Tuning a helical minibinder against a DksA/TraR zinc finger protein

The target is a DksA/TraR C4-type zinc finger protein from Acidimicrobiia: MSALTVAKHRSNLEKLRAETEEGITALEVSYDELDPEEVASDVGAGEDEGGSEGDLTRFERDRIRARIGEERAFLELIDAAMERTKTKKWKNCTRCGEPIGDARLEALPATDLCVTCKANRGAW

The starting design is a 63-residue minibinder: QLKLLRFIKETAVDLVLGNLSEEIRKEYKRRVKKYVKKLENEDLSEREKKIFEEIKELVKKAN

The predicted pose of the binder on its target:
């Protein structure tokens, strides 16, 4: 079992970043496909103004926008992790300084906390 | 939903790696099981479904 190198860790982060960007692109396509004006006019056969078809489209677009926002925030975490690889402390918890652990960094490349500090954060 | 799914994935990873006190391990198992059950009924995006499948595989490994 070999130790996690900085080169391997950077590669893992680059892969994670690319996957996240692909996810954003797919969400942006889905968002653009839900044109509220086009969908609203398709519903025009019944009552309109706030018709259920138009309301559902607006809710779905809002959900997609929220997901895009979450993906972009995750990109910021990935980029922060990439910046940490420029230091000698890239394997260390940013809160307590203890090792994060190679296996944990392999599974969770963007994490900045050891398991203890994650548990104490109470992020439930 | 993605932020929550990623946090649950982190929790499931920690269960598999096993560096937890018995009390925390029991609580993590309970919460992960609760959220997996809840998420089976949610309308998830393709990205969210992929993360959810990873969580389910991690839960199997932790057992």
């Amino acid at each position: 079992m070999s130790a996690l190198t900085v080169a391997k860790h950077r590669s893992n982060l680059e892969k994670l970043r690319a996957e996240t960007e692909e996810g954003i692109t797919a969400l942006e396509v889905s968002y653009d496909e839900l044109d509220p004006e086009e969908v609203a006019s398709d519903v025009g056969a019944g009552e309109d103004e706030g018709g259920s078809e138009g309301d559902l489209t607006r809710f779905e677009r809002d959900r997609i926008r929220a997901r895009i926002g979450e993906e972009r925030a995750f990109l910021e975490l990935i980029d922060a992790a990439m910046e940490r690889t420029k230091t000698k402390k890239w394997k260390n918890c940013t809160r307590c300084g203890e090792p994060i652990g190679d296996a944990r960094l392999e599974a969770l490349p963007a994490t900045d906390l050891c398991v203890t500090c994650k548990a104490n954060r109470g992020a439930w | 939903q993605l932020k929550l799914l990623r946090f649950i994935k982190e929790t499931a990873v920690d269960l598999v790696l096993g560096n937890l006190s018995e009390e925390i391990r029991k609580e993590y198992k309970r919460r992960v099981k609760k959220y997996v059950k809840k998420l089976e009924n949610e309308d998830l995006s393709e990205r969210e479904k992929k993360i959810f499948e990873e969580i389910k595989e991690l839960v199997k490994k932790a057992n």

Its first helix runs from the target's Glu70, Glu71 and Phe74 across to Arg104, Leu108, Lys118 and Trp124. Its second helix also touches target Trp124, and its third forms salt bridges with target Arg67 and Glu71. Every structure and binding effect here comes from computation, not experiment. Each candidate is compared with the incumbent, the best design so far.

1. Binder Asp14, in the first helix, forms salt bridges with target Arg104 and Lys118 and rests against Val115. Is D14V predicted to strengthen or weaken binding? Weaken it. Valine keeps only the Val115 contact, which suggests that this basic patch needs a negative partner.

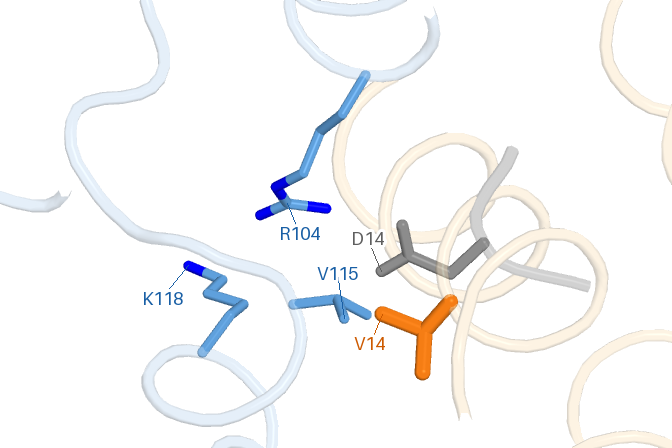
D14V beside target Arg104, Val115 and Lys118, with the old side chain gray, the new one orange and target residues blue. In every panel, a dashed line is a polar contact in that particular model; the text goes by what most predictions agree on, which may be fewer bonds.

2. Binder Arg6 meets target Glu71 and Phe74, Glu10 lies against Leu108, and Ser45 grazes Arg67. Would R6Y+E10D+S45H make a stronger or weaker candidate? Weaker, the model suggests. Tyr6 trades a salt bridge for a hydrogen bond, and although Asp10 and His45 add contacts, binder Phe7 slips off target Lys118 and Ala123. No single culprit stands out.

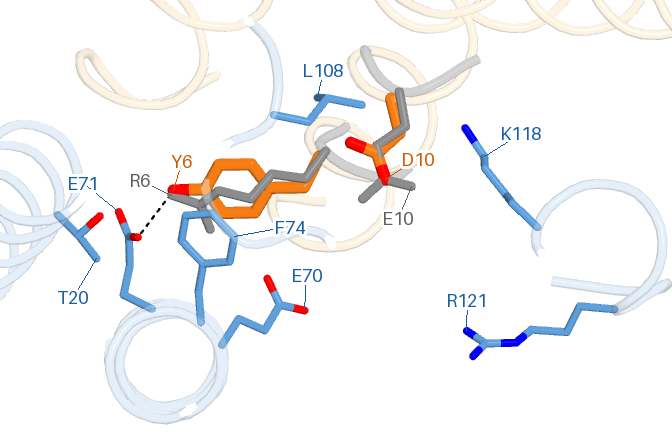
R6Y and E10D with target Glu71, Phe74, Leu108 and Lys118.

3. Binder Val13 nestles against target Ala107 and Leu108, while Leu20, in a loop, brushes Val115. Is V13L+L20H tolerated without loss of affinity? No, predicted affinity falls sharply. The model finds no reliable placement for the binder, so crowding by the longer Leu13 is only a guess.

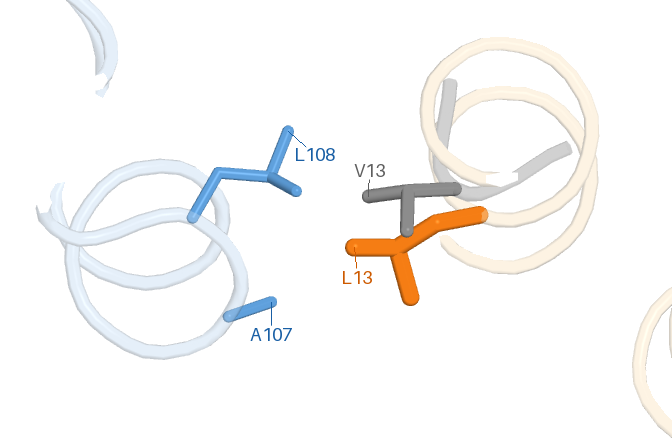
V13L with target Ala107 and Leu108.

4. Binder Gln1 makes a backbone hydrogen bond to target Glu70, and Phe7 covers Lys118, Ala123 and Trp124. Does binding go down after Q1K+F7V? Yes, in the prediction it does. Val7 retains only Trp124, and Lys1 loses the hydrogen bond. Its positive charge may sit poorly near target Arg67.

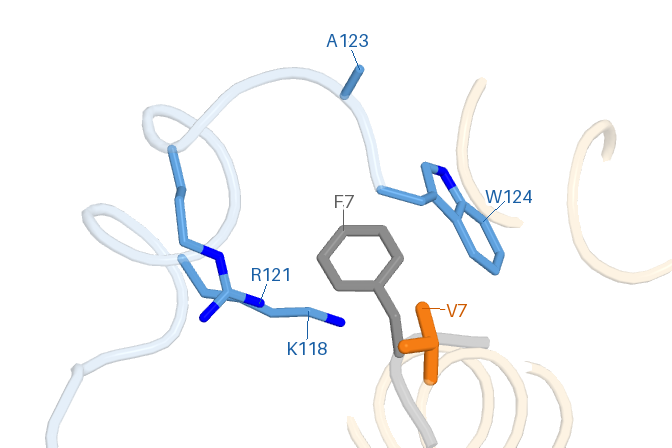
F7V with target Lys118, Ala123 and Trp124.

5. Binder Phe7 lies on that same patch around target Trp124, and Leu20 skims Val115. Would F7Q+L20Q make the binder worse or better? Neither, as modelled, so the incumbent stays. Gln7 keeps Trp124, while binder Leu4 and Asn19 pick up contacts. The ring at position 7 appears dispensable.

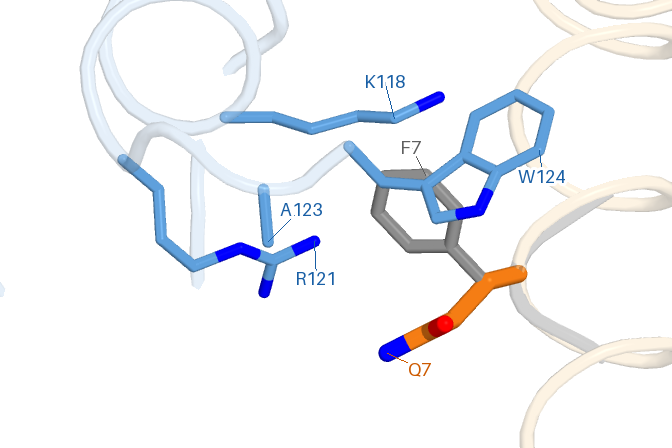
F7Q with target Lys118, Ala123 and Trp124.

6. Binder Gln1 bonds to target Glu70 through the backbone, and Arg6 pairs with Glu71 while leaning on Phe74. Does Q1M+R6Q render the binder less effective? No, it is predicted to be more effective, and both changes carry forward. Met1 keeps the backbone bond and Gln6 keeps Phe74. The lost salt bridge may be expendable because binder Arg47 also pairs with Glu71.

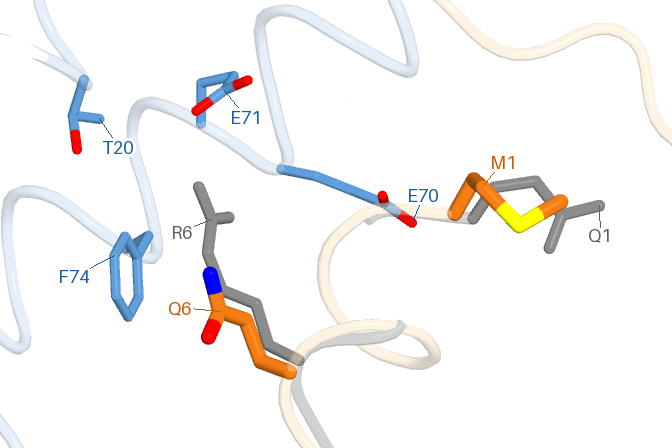
R6Q and Q1M with target Glu70, Glu71 and Phe74.

7. Binder Thr11 hydrogen-bonds to target Lys118, and both it and second-helix Tyr35 touch Trp124. Is T11Y+Y35L expected to strengthen or weaken binding? Weaken it. Tyr11 loses the hydrogen bond, Leu35 makes no lasting contact, and target Lys118 swaps binder Asp14 for Glu10. The bulky ring plausibly upsets this polar network.

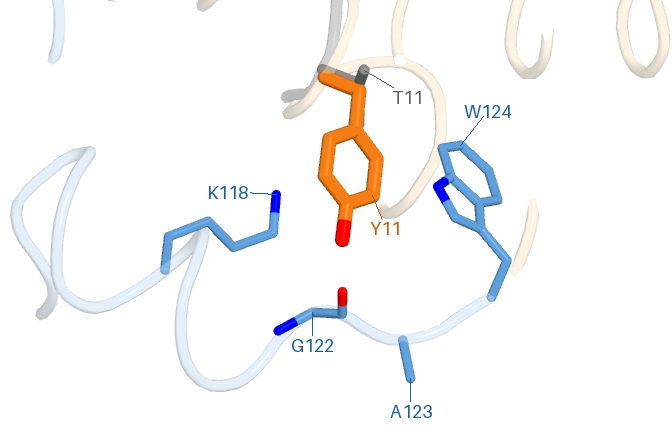
T11Y with target Lys118 and Trp124.

8. Binder Leu2 engages target Glu70, Glu71 and Phe74, Glu10 lies on Leu108, and Tyr28 grazes Lys118, Ala119 and Trp124. Would L2A+E10N+Y28F be stronger or weaker? Much weaker, by prediction. None of the new residues holds a steady contact. Shrinking Leu2 may remove an anchor, though the three changes cannot be separated.

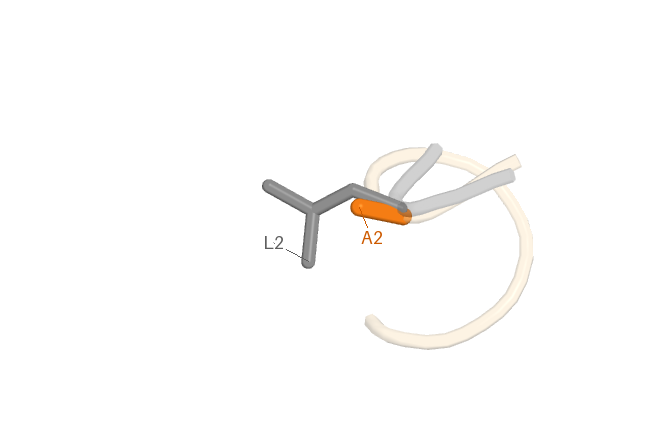
L2A, with the earlier binder laid onto the new pose.

9. Binder Lys3, early in the first helix, only brushes target Glu70. Is K3M tolerated without loss of affinity? Yes, predicted affinity even improves, and this becomes the incumbent. Met3 makes a backbone hydrogen bond to Glu70 and settles against both Glu70 and Phe74. Despite the nearby acid, a flexible nonpolar chain seems to suit this spot better than a positive charge.

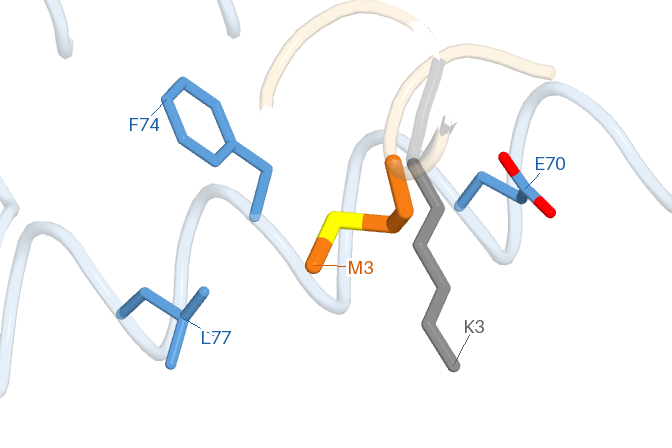
K3M with target Glu70, Phe74 and Leu77.

10. Binder Leu2 sits on target Glu70, Glu71 and Phe74, Phe7 on Lys118 and Trp124, and Tyr28 skims Lys118 and Ala119. Does binding drop after L2F+F7A+Y28F? No, computed binding rises, and all three are kept. Phe2 preserves leucine's contacts, Ala7 hardly reaches the target, and Phe28 presses against Val115, Lys118 and Ala119. Binder Arg31 also bonds to the Ala119 backbone, so the second helix may be seating more closely.

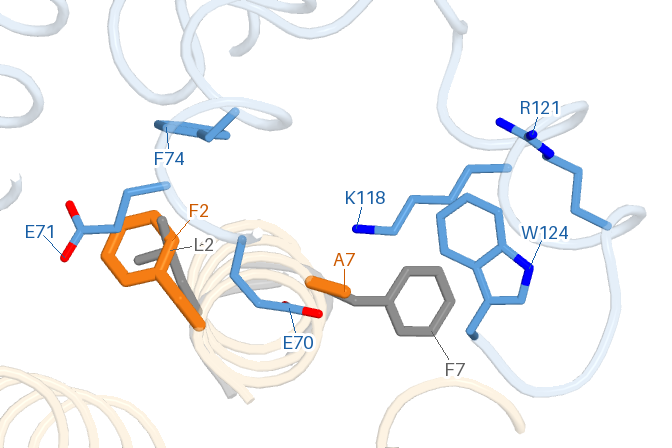
L2F and F7A with target Glu70, Glu71, Phe74, Lys118 and Trp124.

11. Binder Leu44, in a loop, grazes target Arg67, while third-helix Arg47 touches Gly23 and forms a salt bridge with Glu71. Would L44A+R47Y make binding worse or better? Worse, the model says. Tyr47 spreads over target Glu19, Thr20, Gly23 and Glu71, but the extra packing apparently cannot replace the charge pair.

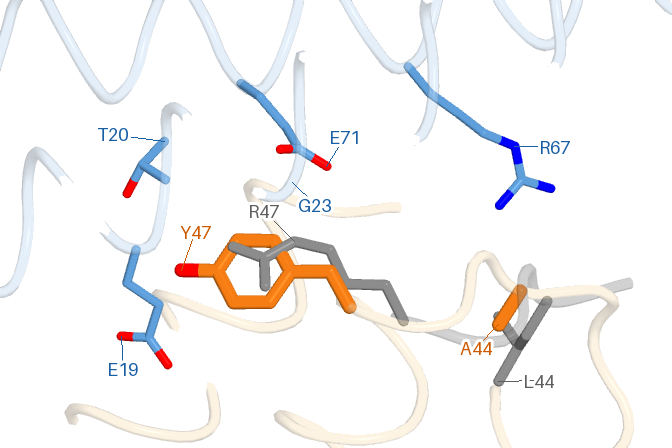
R47Y and L44A with target Glu19, Thr20, Gly23, Arg67 and Glu71.

12. Binder Glu27, in the second helix, has no lasting target contact. Does E27D render the binder less effective? No, it is predicted to be about equally effective, and is not adopted. Asp27 also stays clear, as fits a peripheral position.

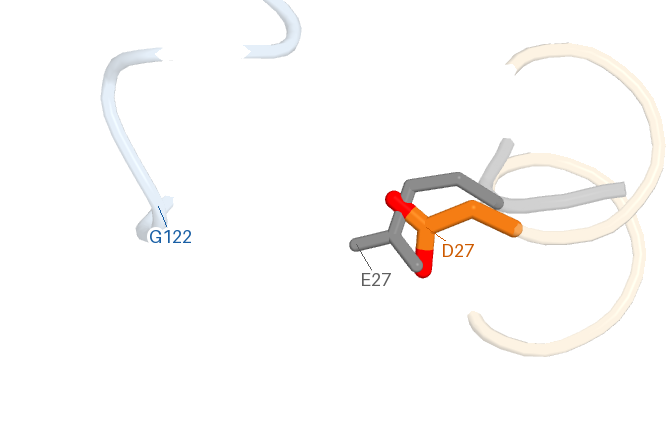
E27D near target Gly122.

13. Binder Arg31 bonds to the backbone of target Ala119 and touches Gly122. Is R31H predicted to strengthen or weaken binding? Neither, so arginine stays. His31 instead lies against target Trp124 and bonds to its backbone, perhaps an even trade.

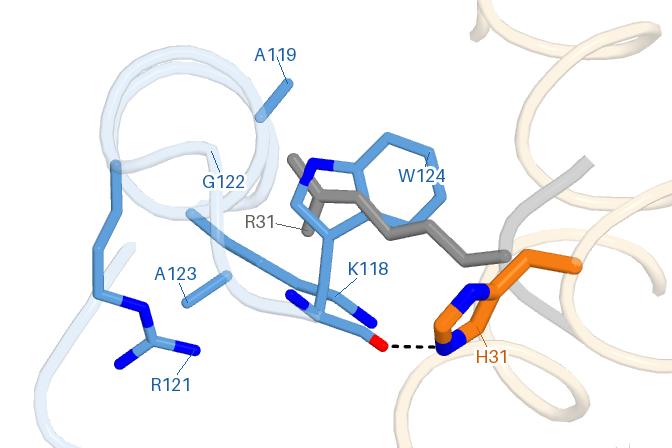
R31H with target Ala119, Gly122 and Trp124.

14. Binder Met1 makes a backbone bond to target Glu70, while first-helix Ile8 has no steady contact. Would M1S+I8V be stronger or weaker? Stronger, according to the model, and it becomes the incumbent. Ser1 gives up the bond, and Val8 now meets target Trp124. The smaller side chain may let the indole ring settle closer, though neither change is tried alone.

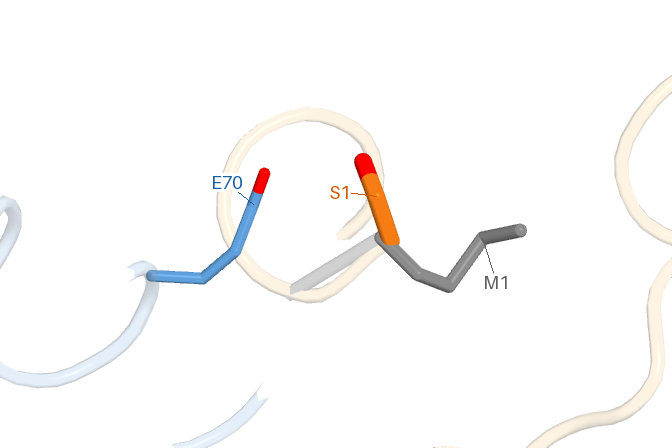
M1S near target Glu70.

15. Binder loop residues Leu20 and Leu44 respectively touch target Val115 and skim Arg67. Is L20M+L44M tolerated without loss of affinity? Yes, predicted affinity is about unchanged, and the incumbent stands. Both methionines reproduce the old contacts, as similarly nonpolar side chains might.

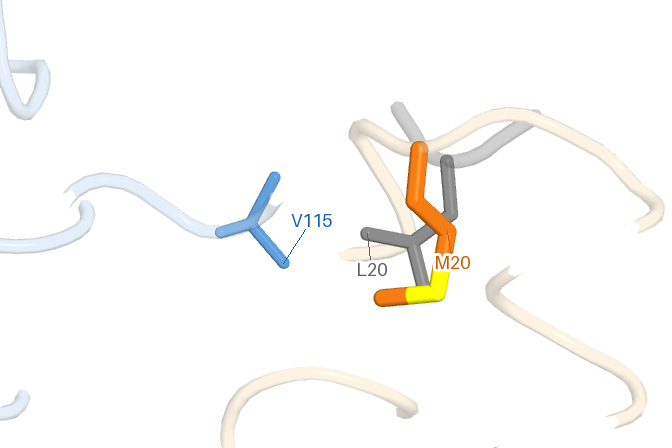
L20M with target Val115.

16. Binder Met3 covers target Glu70, Ala73 and Phe74, Val8 touches Trp124, and Arg47 meets Gly23 and Glu71. Does binding go down after M3K+V8F+R47K? Yes, it is predicted to fall steeply. Lys3 keeps only Glu70, while Phe8 and Lys47 disengage. Undoing the helpful K3M probably contributes, and lysine may lack the reach to replace Arg47.

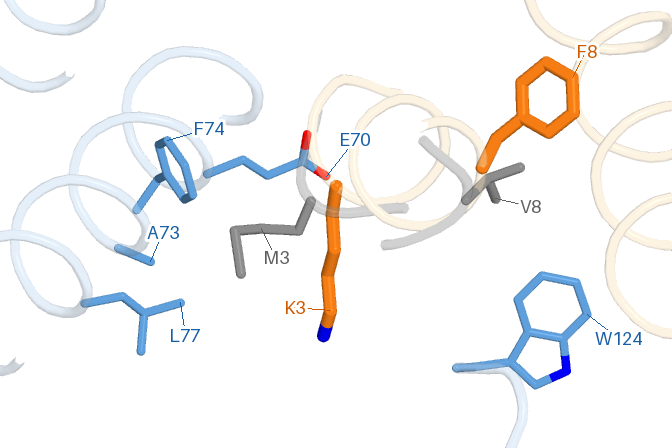
M3K and V8F with target Glu70, Ala73, Phe74 and Trp124.

17. Binder Thr11 hydrogen-bonds to target Lys118, and third-helix Glu48 pairs with Arg67. Would T11S+E48D make the binder worse or better? Far worse, as computed. Ser11 loses the hydrogen bond, Asp48 keeps the salt bridge, and binder Met3 comes off target Ala73 and Phe74. These conservative changes may shift the whole first helix.

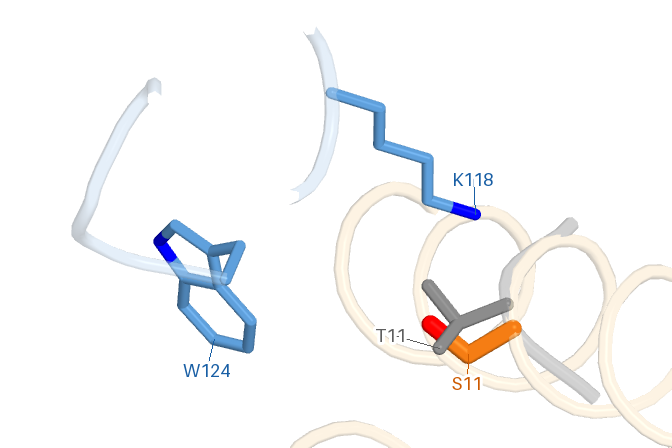
T11S with target Lys118 and Trp124.

The best design is candidate 14, predicted to bind far better than the start, with a confidently modelled interface. It carries Q1S+L2F+K3M+R6Q+F7A+I8V+Y28F: SFMLLQAVKETAVDLVLGNLSEEIRKEFKRRVKKYVKKLENEDLSEREKKIFEEIKELVKKAN

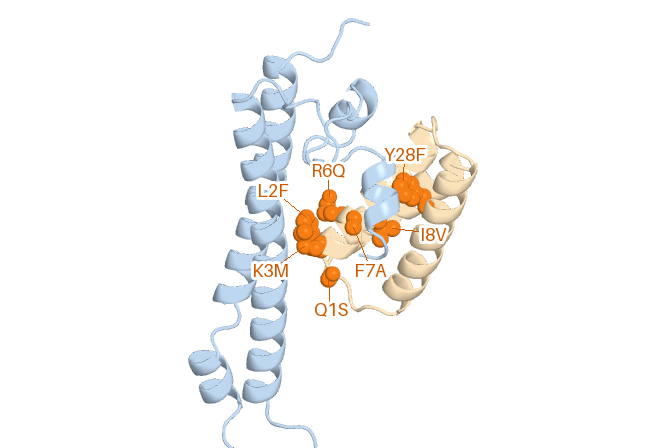
The final complex, with the target pale blue, the binder pale orange and side chains that differ from the start as orange spheres.

For this target, the predictions favor substantial nonpolar side chains at binder positions 2 and 3, against target Glu70 and Phe74. Small ones at binder positions 7 and 8 fit beside target Trp124, and binder Phe28 suits target Lys118 and Ala119. They also favor keeping the polar anchors: binder Asp14 for target Arg104 and Lys118, Thr11 for Lys118, Arg47 for Glu71, and Glu48 for Arg67. Binder positions 27 and 31 accept the alternatives tried.

The clearest things to avoid are valine in place of binder Asp14 and lysine at position 3. Shrinking position 2, enlarging 8 or 13, and replacing Thr11 or Arg47 also look risky, though that evidence comes only from combined changes.